The nanobody in this run covers a largely helical surface of an HPt domain-containing protein, where hydrophobic side chains lie among polar and charged ones. Every structure here is modelled, and every effect comes from a computed assessment of the interface, not from measurement.

Target: MADDHQLPVLDSAALQSMADEAGLRTAQTFFDEYLQLLPKRAASVMRGLAAEDPASALEALVSLRVTSAIAGALRLEGYCRKVEQALRRGHKPDPAAVKAVLFANIRLLVREAARQGHLPAQQPNGPASGEGTPG

Starting nanobody: QVQLAETGGGLVQPGGARTLSCAASESLSNALAVGWYRQAPGKPRELVAEIRMTGRLIYGDSLKGRFTISRDNAANTVNLQMNNLAPEDTALYYCNALAIRFGKLHRYWGQGTQVTVSS

Computed backbone of the complex, before any changes:
Amino acid sequence: MADDHQLPVLDSAALQSMADEAGLRTAQTFFDEYLQLLPKRAASVMRGLAAEDPASALEALVSLRVTSAIAGALRLEGYCRKVEQALRRGHKPDPAAVKAVLFANIRLLVREAARQGHLPAQQPNGPASGEGTPG
Amino acid sequence: QVQLAETGGGLVQPGGARTLSCAASESLSNALAVGWYRQAPGKPRELVAEIRMTGRLIYGDSLKGRFTISRDNAANTVNLQMNNLAPEDTALYYCNALAIRFGKLHRYWGQGTQVTVSS
Repeated sequence: MADDHQLPVLDSAALQSMADEAGLRTAQTFFDEYLQLLPKRAASVMRGLAAEDPASALEALVSLRVTSAIAGALRLEGYCRKVEQALRRGHKPDPAAVKAVLFANIRLLVREAARQGHLPAQQPNGPASGEGTPG
Repeated sequence: QVQLAETGGGLVQPGGARTLSCAASESLSNALAVGWYRQAPGKPRELVAEIRMTGRLIYGDSLKGRFTISRDNAANTVNLQMNNLAPEDTALYYCNALAIRFGKLHRYWGQGTQVTVSS
């Protein structure tokens, strides 16, 4: 079994691959929005698990996994895949355990994105974009 | 494959209004971005409006306030309401969607619909 600790938290080449395919501005905007949506997507997974609604949880997990793969968030992608497999096999993953691991991976991802210089591109509070980094 | 079909183009008088509609062959609810671009003769293609996967609405700088983009999930369409049209709005209008297919980002374009504002 592959050890998830060998996967990068954030593949630094993913932004460049997206930029080569869709342009740098598009790649950066996607990545910023991907990070912005992480809490909502994680919450949707947790709601499905708490409701014992595997179809709803799977839908949220697929969305999180697919966007993580494109973003280069390989540890988070891998964990989503693991939970999906368990649900498809009819298992009931412990929601508290999933929450702990999911949000730990998100915290690591946000920290790594900051280290790679990706976090300052946030929604501005004024009419013009790019005038200030919220502090 | 995502197929995009625009409707609603045609001739309109200055000051008039028009709604463009883009029907997609697949659901747009999970697209990373969906929207409208336009290209006037001899000019580069420019963003008119788009809906981001966050739900945020983005408008071209010179178009804000006159144009409104919306999504109709029941009809699986993305609509552009254009008001107070002027000759400078004459262009070929394209629907666009950015979606993940087969593990990659793909940008899909419609064939375009002509809007002509005649004085």

Numbering runs sequentially along each chain, not by an antibody scheme, and swaps always name binder residues. At the outset, CDR1 meets target F30, CDR2 lies around target E33 and L37, and CDR3 rests on target M18, V66, T67 and I70. Each round modifies the current lead, initially the starting design, and is compared with it.

## Round 1

Problem: What does M53F+T54R+I100T do to predicted binding?

Solution: It is greatly reduced. In CDR2, M53 packs against target F30, E33, Y34 and L37, and T54 against E33 and L37; in CDR3, I100 covers target V66, T67 and I70. The variant has no reliable pose. Added bulk or lost hydrophobic surface could be responsible, but no swap is isolated.

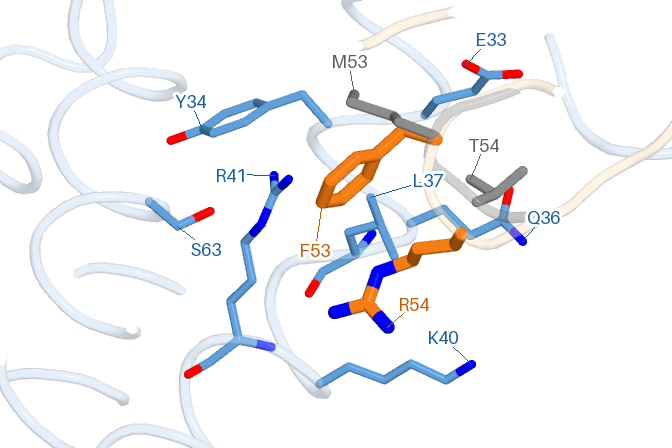
M53F+T54R overlaid on the earlier pose near target E33 and L37, with old side chains gray, new ones orange and target residues blue. Throughout, dashed lines are the polar contacts of just the one model drawn; the description keeps to bonds found in a majority of the models.

## Round 2

Problem: How does T54D+R56K+L105K fare?

Solution: The calculation strongly disfavors it. Binder R56 has no stable contact to lose, but T54D puts an acid beside target E33, and L105K charges a CDR3 position resting on target M18. Either might explain why the variant cannot be placed confidently.

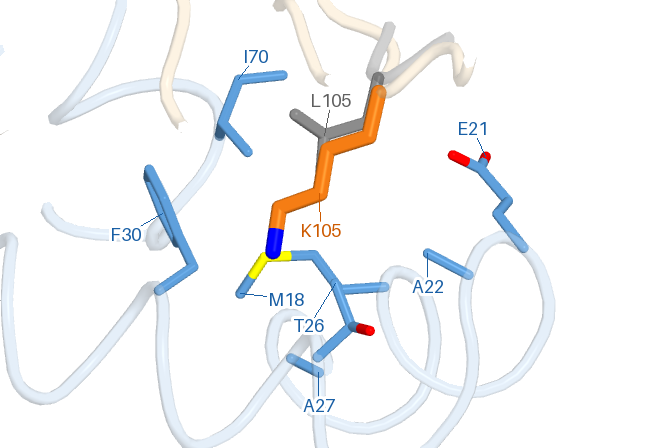
L105K overlaid on the earlier pose near target M18 and F30.

## Round 3

Problem: What happens with M53L alone?

Solution: Predicted binding is improved, and this becomes the current lead. Leucine keeps target L37, gives up target F30 and Y34, and hydrogen-bonds to target E33 through the backbone.

The pose shifts. Binder Y37 gains a hydrogen bond and binder E50 a salt bridge, both to target R25, although binder R52 now nears that like charge and I100 leaves target V66 and T67. The benefit may come from this reseating more than from leucine's own contacts.

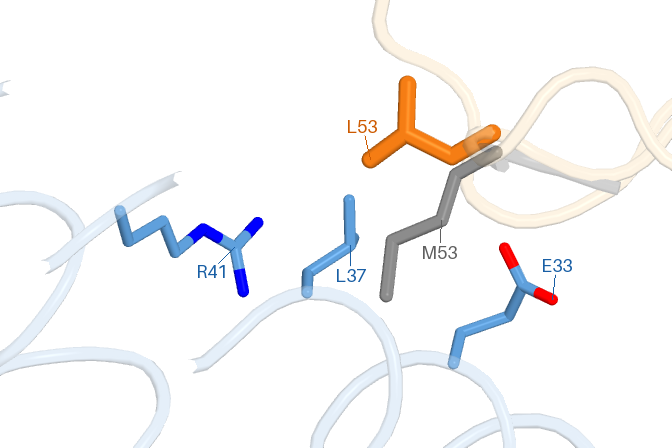
M53L near target E33, L37 and R41, with the old binder overlaid on the new pose.

## Round 4

Problem: Does the isomer swap L32I in CDR1 matter?

Solution: It is predicted to be beneficial and is carried forward. Leucine packs only on target F30, whereas isoleucine also lies against target T29 and E33. Branching closer to the backbone seems to fit this helix face better.

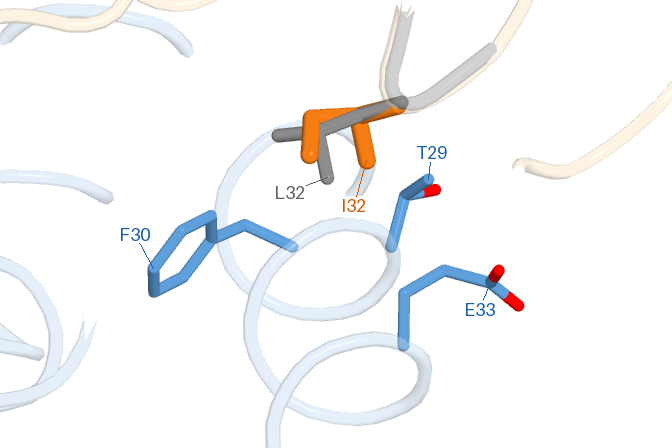
L32I beside target T29, F30 and E33, with the old binder overlaid on the new pose.

## Round 5

Problem: What is the effect of A33V+L57A+L98Y?

Solution: The trio is predicted to weaken binding sharply. Binder A33 in CDR1 grazes target T29, L98 in CDR3 packs on target T26 and T29, and L57 in CDR2 has no lasting contact. No dependable pose emerges. Enlarging both neighbors of T29 may crowd the helix, though the swaps cannot be separated.

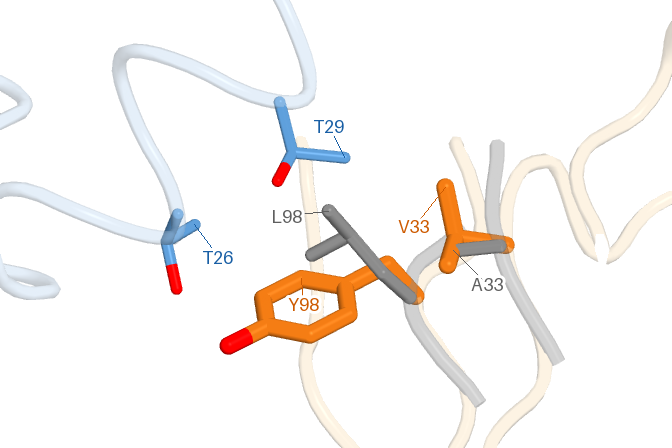
A33V+L98Y overlaid on the earlier pose at target T26 and T29.

## Round 6

Problem: How is the conservative swap I100V received?

Solution: Predicted binding is greatly reduced. Binder I100 packs on target I70, and with valine the model settles on no trustworthy pose. Isoleucine's extra carbon is probably needed to reach this hydrophobic spot.

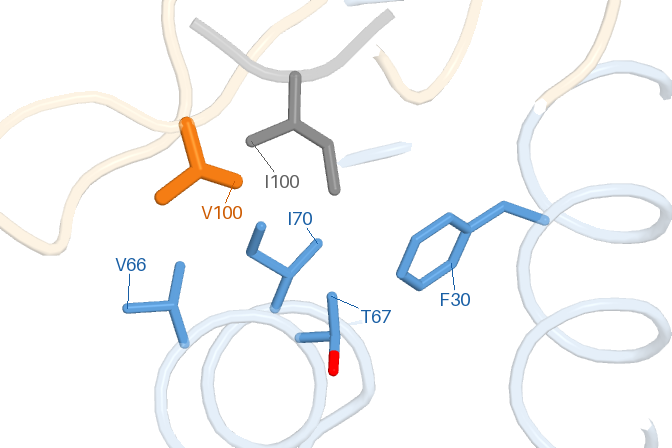
I100V near target V66, T67 and I70.

## Round 7

Problem: What follows from R52S+L53I+K104L?

Solution: The combination is strongly disfavored by the calculation. Binder R52 hydrogen-bonds to target T29, forms a salt bridge with target E33 and packs on both. Serine removes the like charge near target R25 but offers only a hydrogen bond to E33. Binder I53 merely brushes target E33 and R41, while position 104 grazes target I70 before and after.

As the pose shifts, binder I32 and T54 also lose contacts. New ones from binder E50, R56 and I58 apparently cannot compensate for the loosened hold around target E33.

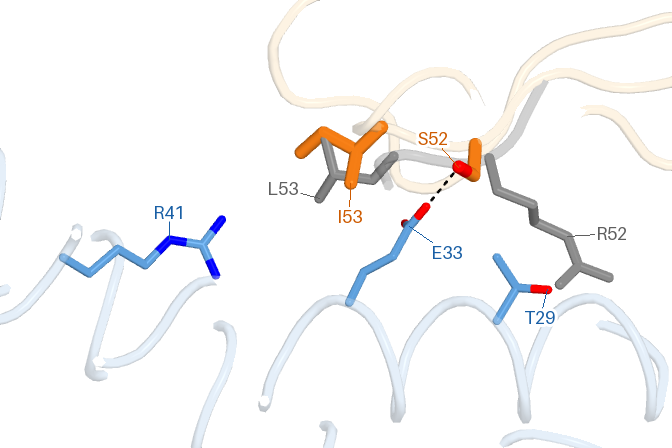
R52S+L53I near target T29, E33 and R41, with the old binder overlaid on the new pose.

## Round 8

Problem: What does E50W in CDR2 do?

Solution: It is predicted to be highly deleterious. Binder E50 forms a salt bridge with target R25; bulky, neutral tryptophan cannot, and the variant's placement is uncertain. The charge pair may help anchor the binder.

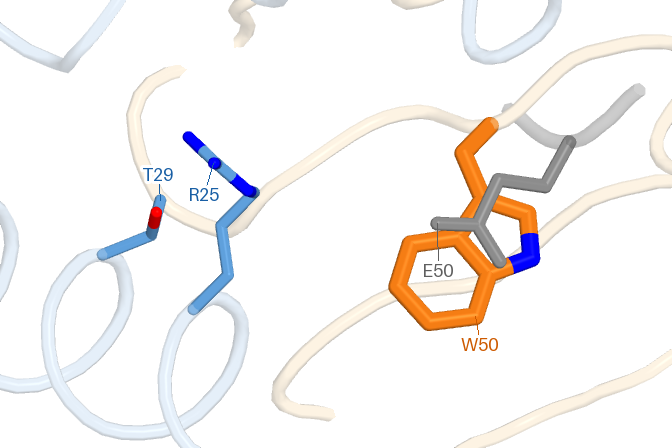
E50W beside target R25 and T29.

## Round 9

Problem: And E50D, at the same position?

Solution: Predicted binding is again greatly reduced, with no convincing pose. Aspartate keeps the charge but is one carbon shorter, suggesting that pairing with target R25 takes glutamate's reach as well as its acid group.

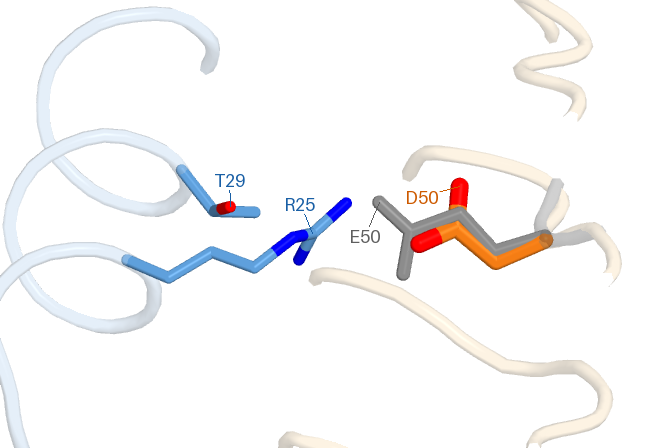
E50D overlaid on the earlier pose near target R25 and T29.

## Round 10

Problem: How does G103E in CDR3 turn out?

Solution: It is predicted to strengthen binding and joins the current lead. Glycine only skims target V66 and I70. Glutamate packs on V66 and forms a salt bridge with target R65, so both its carbon stem and its charged tip plausibly contribute.

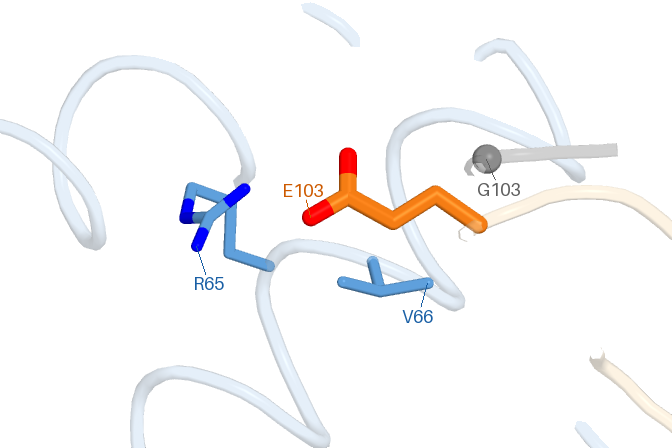
G103E next to target R65 and V66.

## Round 11

Problem: What about F102D, one position earlier?

Solution: Predicted binding is essentially unchanged, and F102 stays. Neither side chain holds a contact with the target, which probably explains why so drastic a chemical change matters so little.

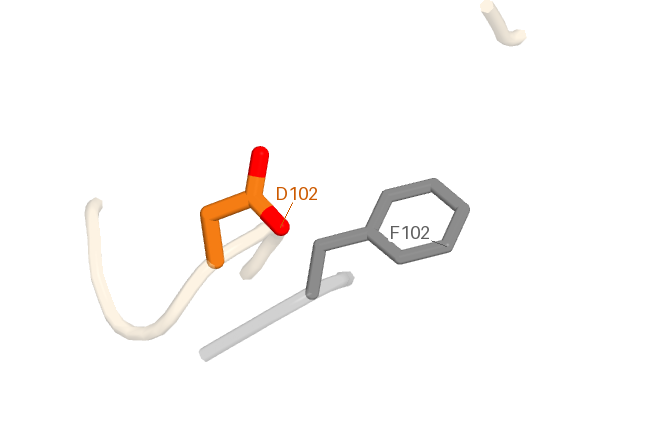
F102D, with no target residue close enough to draw.

## Round 12

Problem: What is predicted for I58V in CDR2?

Solution: The swap is about neutral and is not kept. Both residues only brush target R25, so shortening this isoleucine seems to sacrifice little packing.

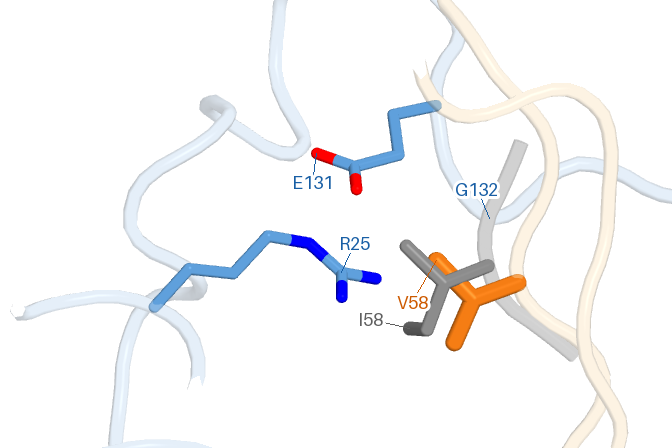
I58V near target R25, E131 and G132.

## Round 13

Problem: How does L53E+I100T+L105D compare with the current lead?

Solution: It is predicted to weaken binding substantially, and the binder adopts a different pose. Binder E53 keeps target L37 and gains a salt bridge with target R41, but loses the backbone hydrogen bond to target E33. Binder T100 trades target I70 for V66, and D105 loses leucine's packing on target F30. Lost hydrophobic contact may outweigh the new charge pair, though no single swap can be blamed.

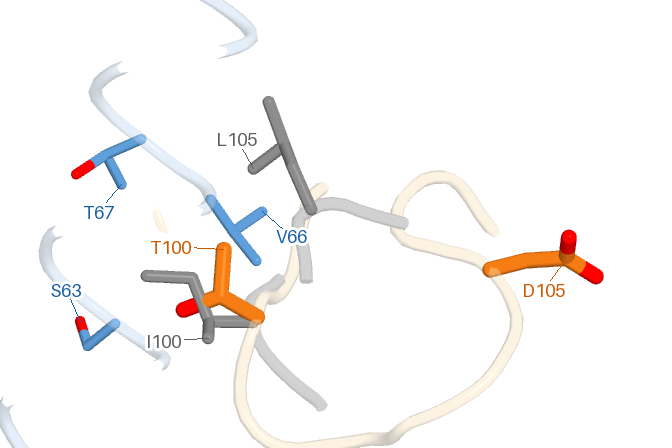
I100T+L105D near target S63, V66 and T67, with the old binder overlaid on the new pose.

## Round 14

Problem: What comes of L98H?

Solution: The calculation disfavors it heavily and finds no reliable pose. Binder L98 lies against target T26 and T29. Like tyrosine in round 5, histidine brings a flat ring with polar groups, which may fit these threonines less well than an aliphatic chain.

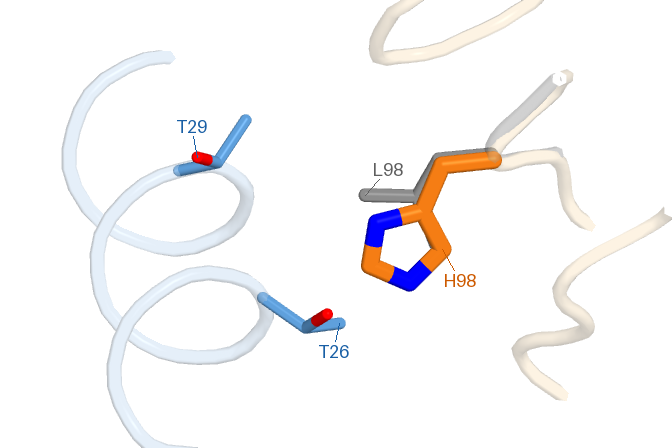
L98H overlaid on the earlier pose at target T26 and T29.

## Round 15

Problem: What does L28I+N30D+R107Q do?

Solution: Predicted binding is improved, and the variant becomes the current lead. Binder positions 28 and 30 in CDR1 make no steady contact before or after. In CDR3, R107 hydrogen-bonds to target T26, whereas glutamine only grazes target A22 and T26. The pose shifts, but these contacts do not explain the gain, and no individual swap can be credited.

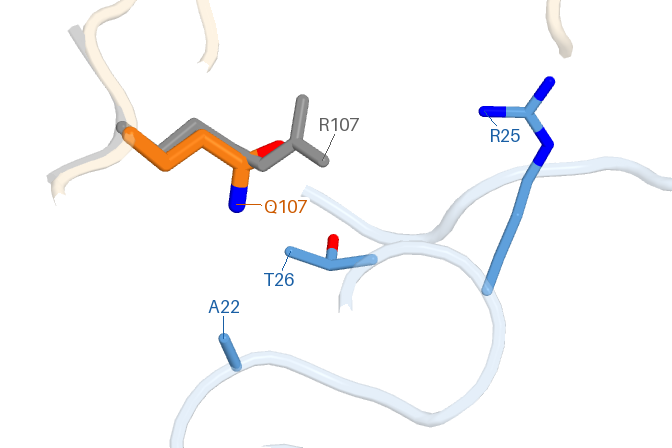
R107Q near target A22, R25 and T26, with the old binder overlaid on the new pose.

## Round 16

Problem: Does Y59F in CDR2 change anything?

Solution: It is predicted to be roughly neutral, so Y59 remains. The pose shifts, but neither ring consistently touches the target, leaving the hydroxyl no evident role at the interface.

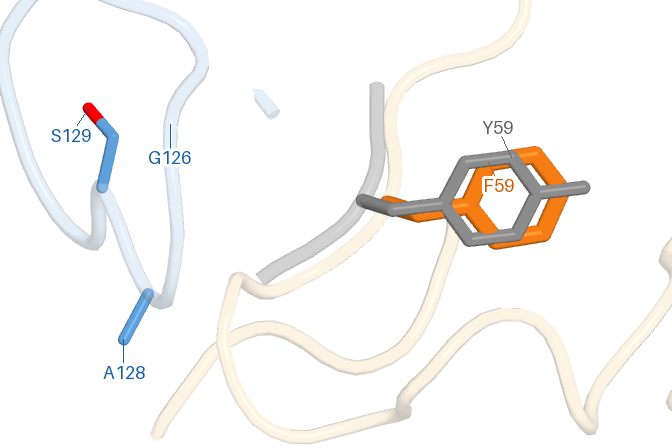
Y59F near target G126, A128 and S129.

## The resulting design

The best design comes from round 15 and carries L28I+N30D+L32I+M53L+G103E+R107Q. Its predicted binding is greatly improved over the start, and its interface is modelled confidently.

Final nanobody: QVQLAETGGGLVQPGGARTLSCAASESISDAIAVGWYRQAPGKPRELVAEIRLTGRLIYGDSLKGRFTISRDNAANTVNLQMNNLAPEDTALYYCNALAIRFEKLHQYWGQGTQVTVSS

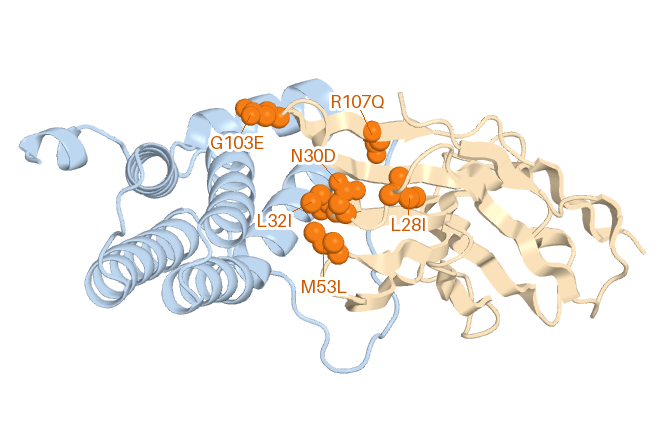
The final complex, with the target pale blue, the binder pale orange and side chains that differ from the start as orange spheres.

## What this target wants

The predictions favor polar partners for target R25 and E33. R25 takes a salt bridge from binder E50 and a hydrogen bond from framework Y37, with framework L47 packed alongside. E33 takes salt bridges from binder R52 and R56 and hydrogen bonds from T54 and the backbone at L53.

Elsewhere they favor closely fitted aliphatic side chains: binder I32 on target F30, L53 on L37, L98 on T26 and T29, I100 on I70, and L105 on M18 and F30. Glutamate is preferred to glycine at binder position 103, where it packs on target V66, although its salt bridge with R65 does not persist in the final model.

The calculation argues against shortening binder E50 or I100, and against tryptophan at 50 or histidine at 98. Charges at binder positions 54 and 105 and serine at 52 also look unpromising, but appear only in combinations. Binder positions 58, 59 and 102 tolerate the swaps tried, with no predicted gain.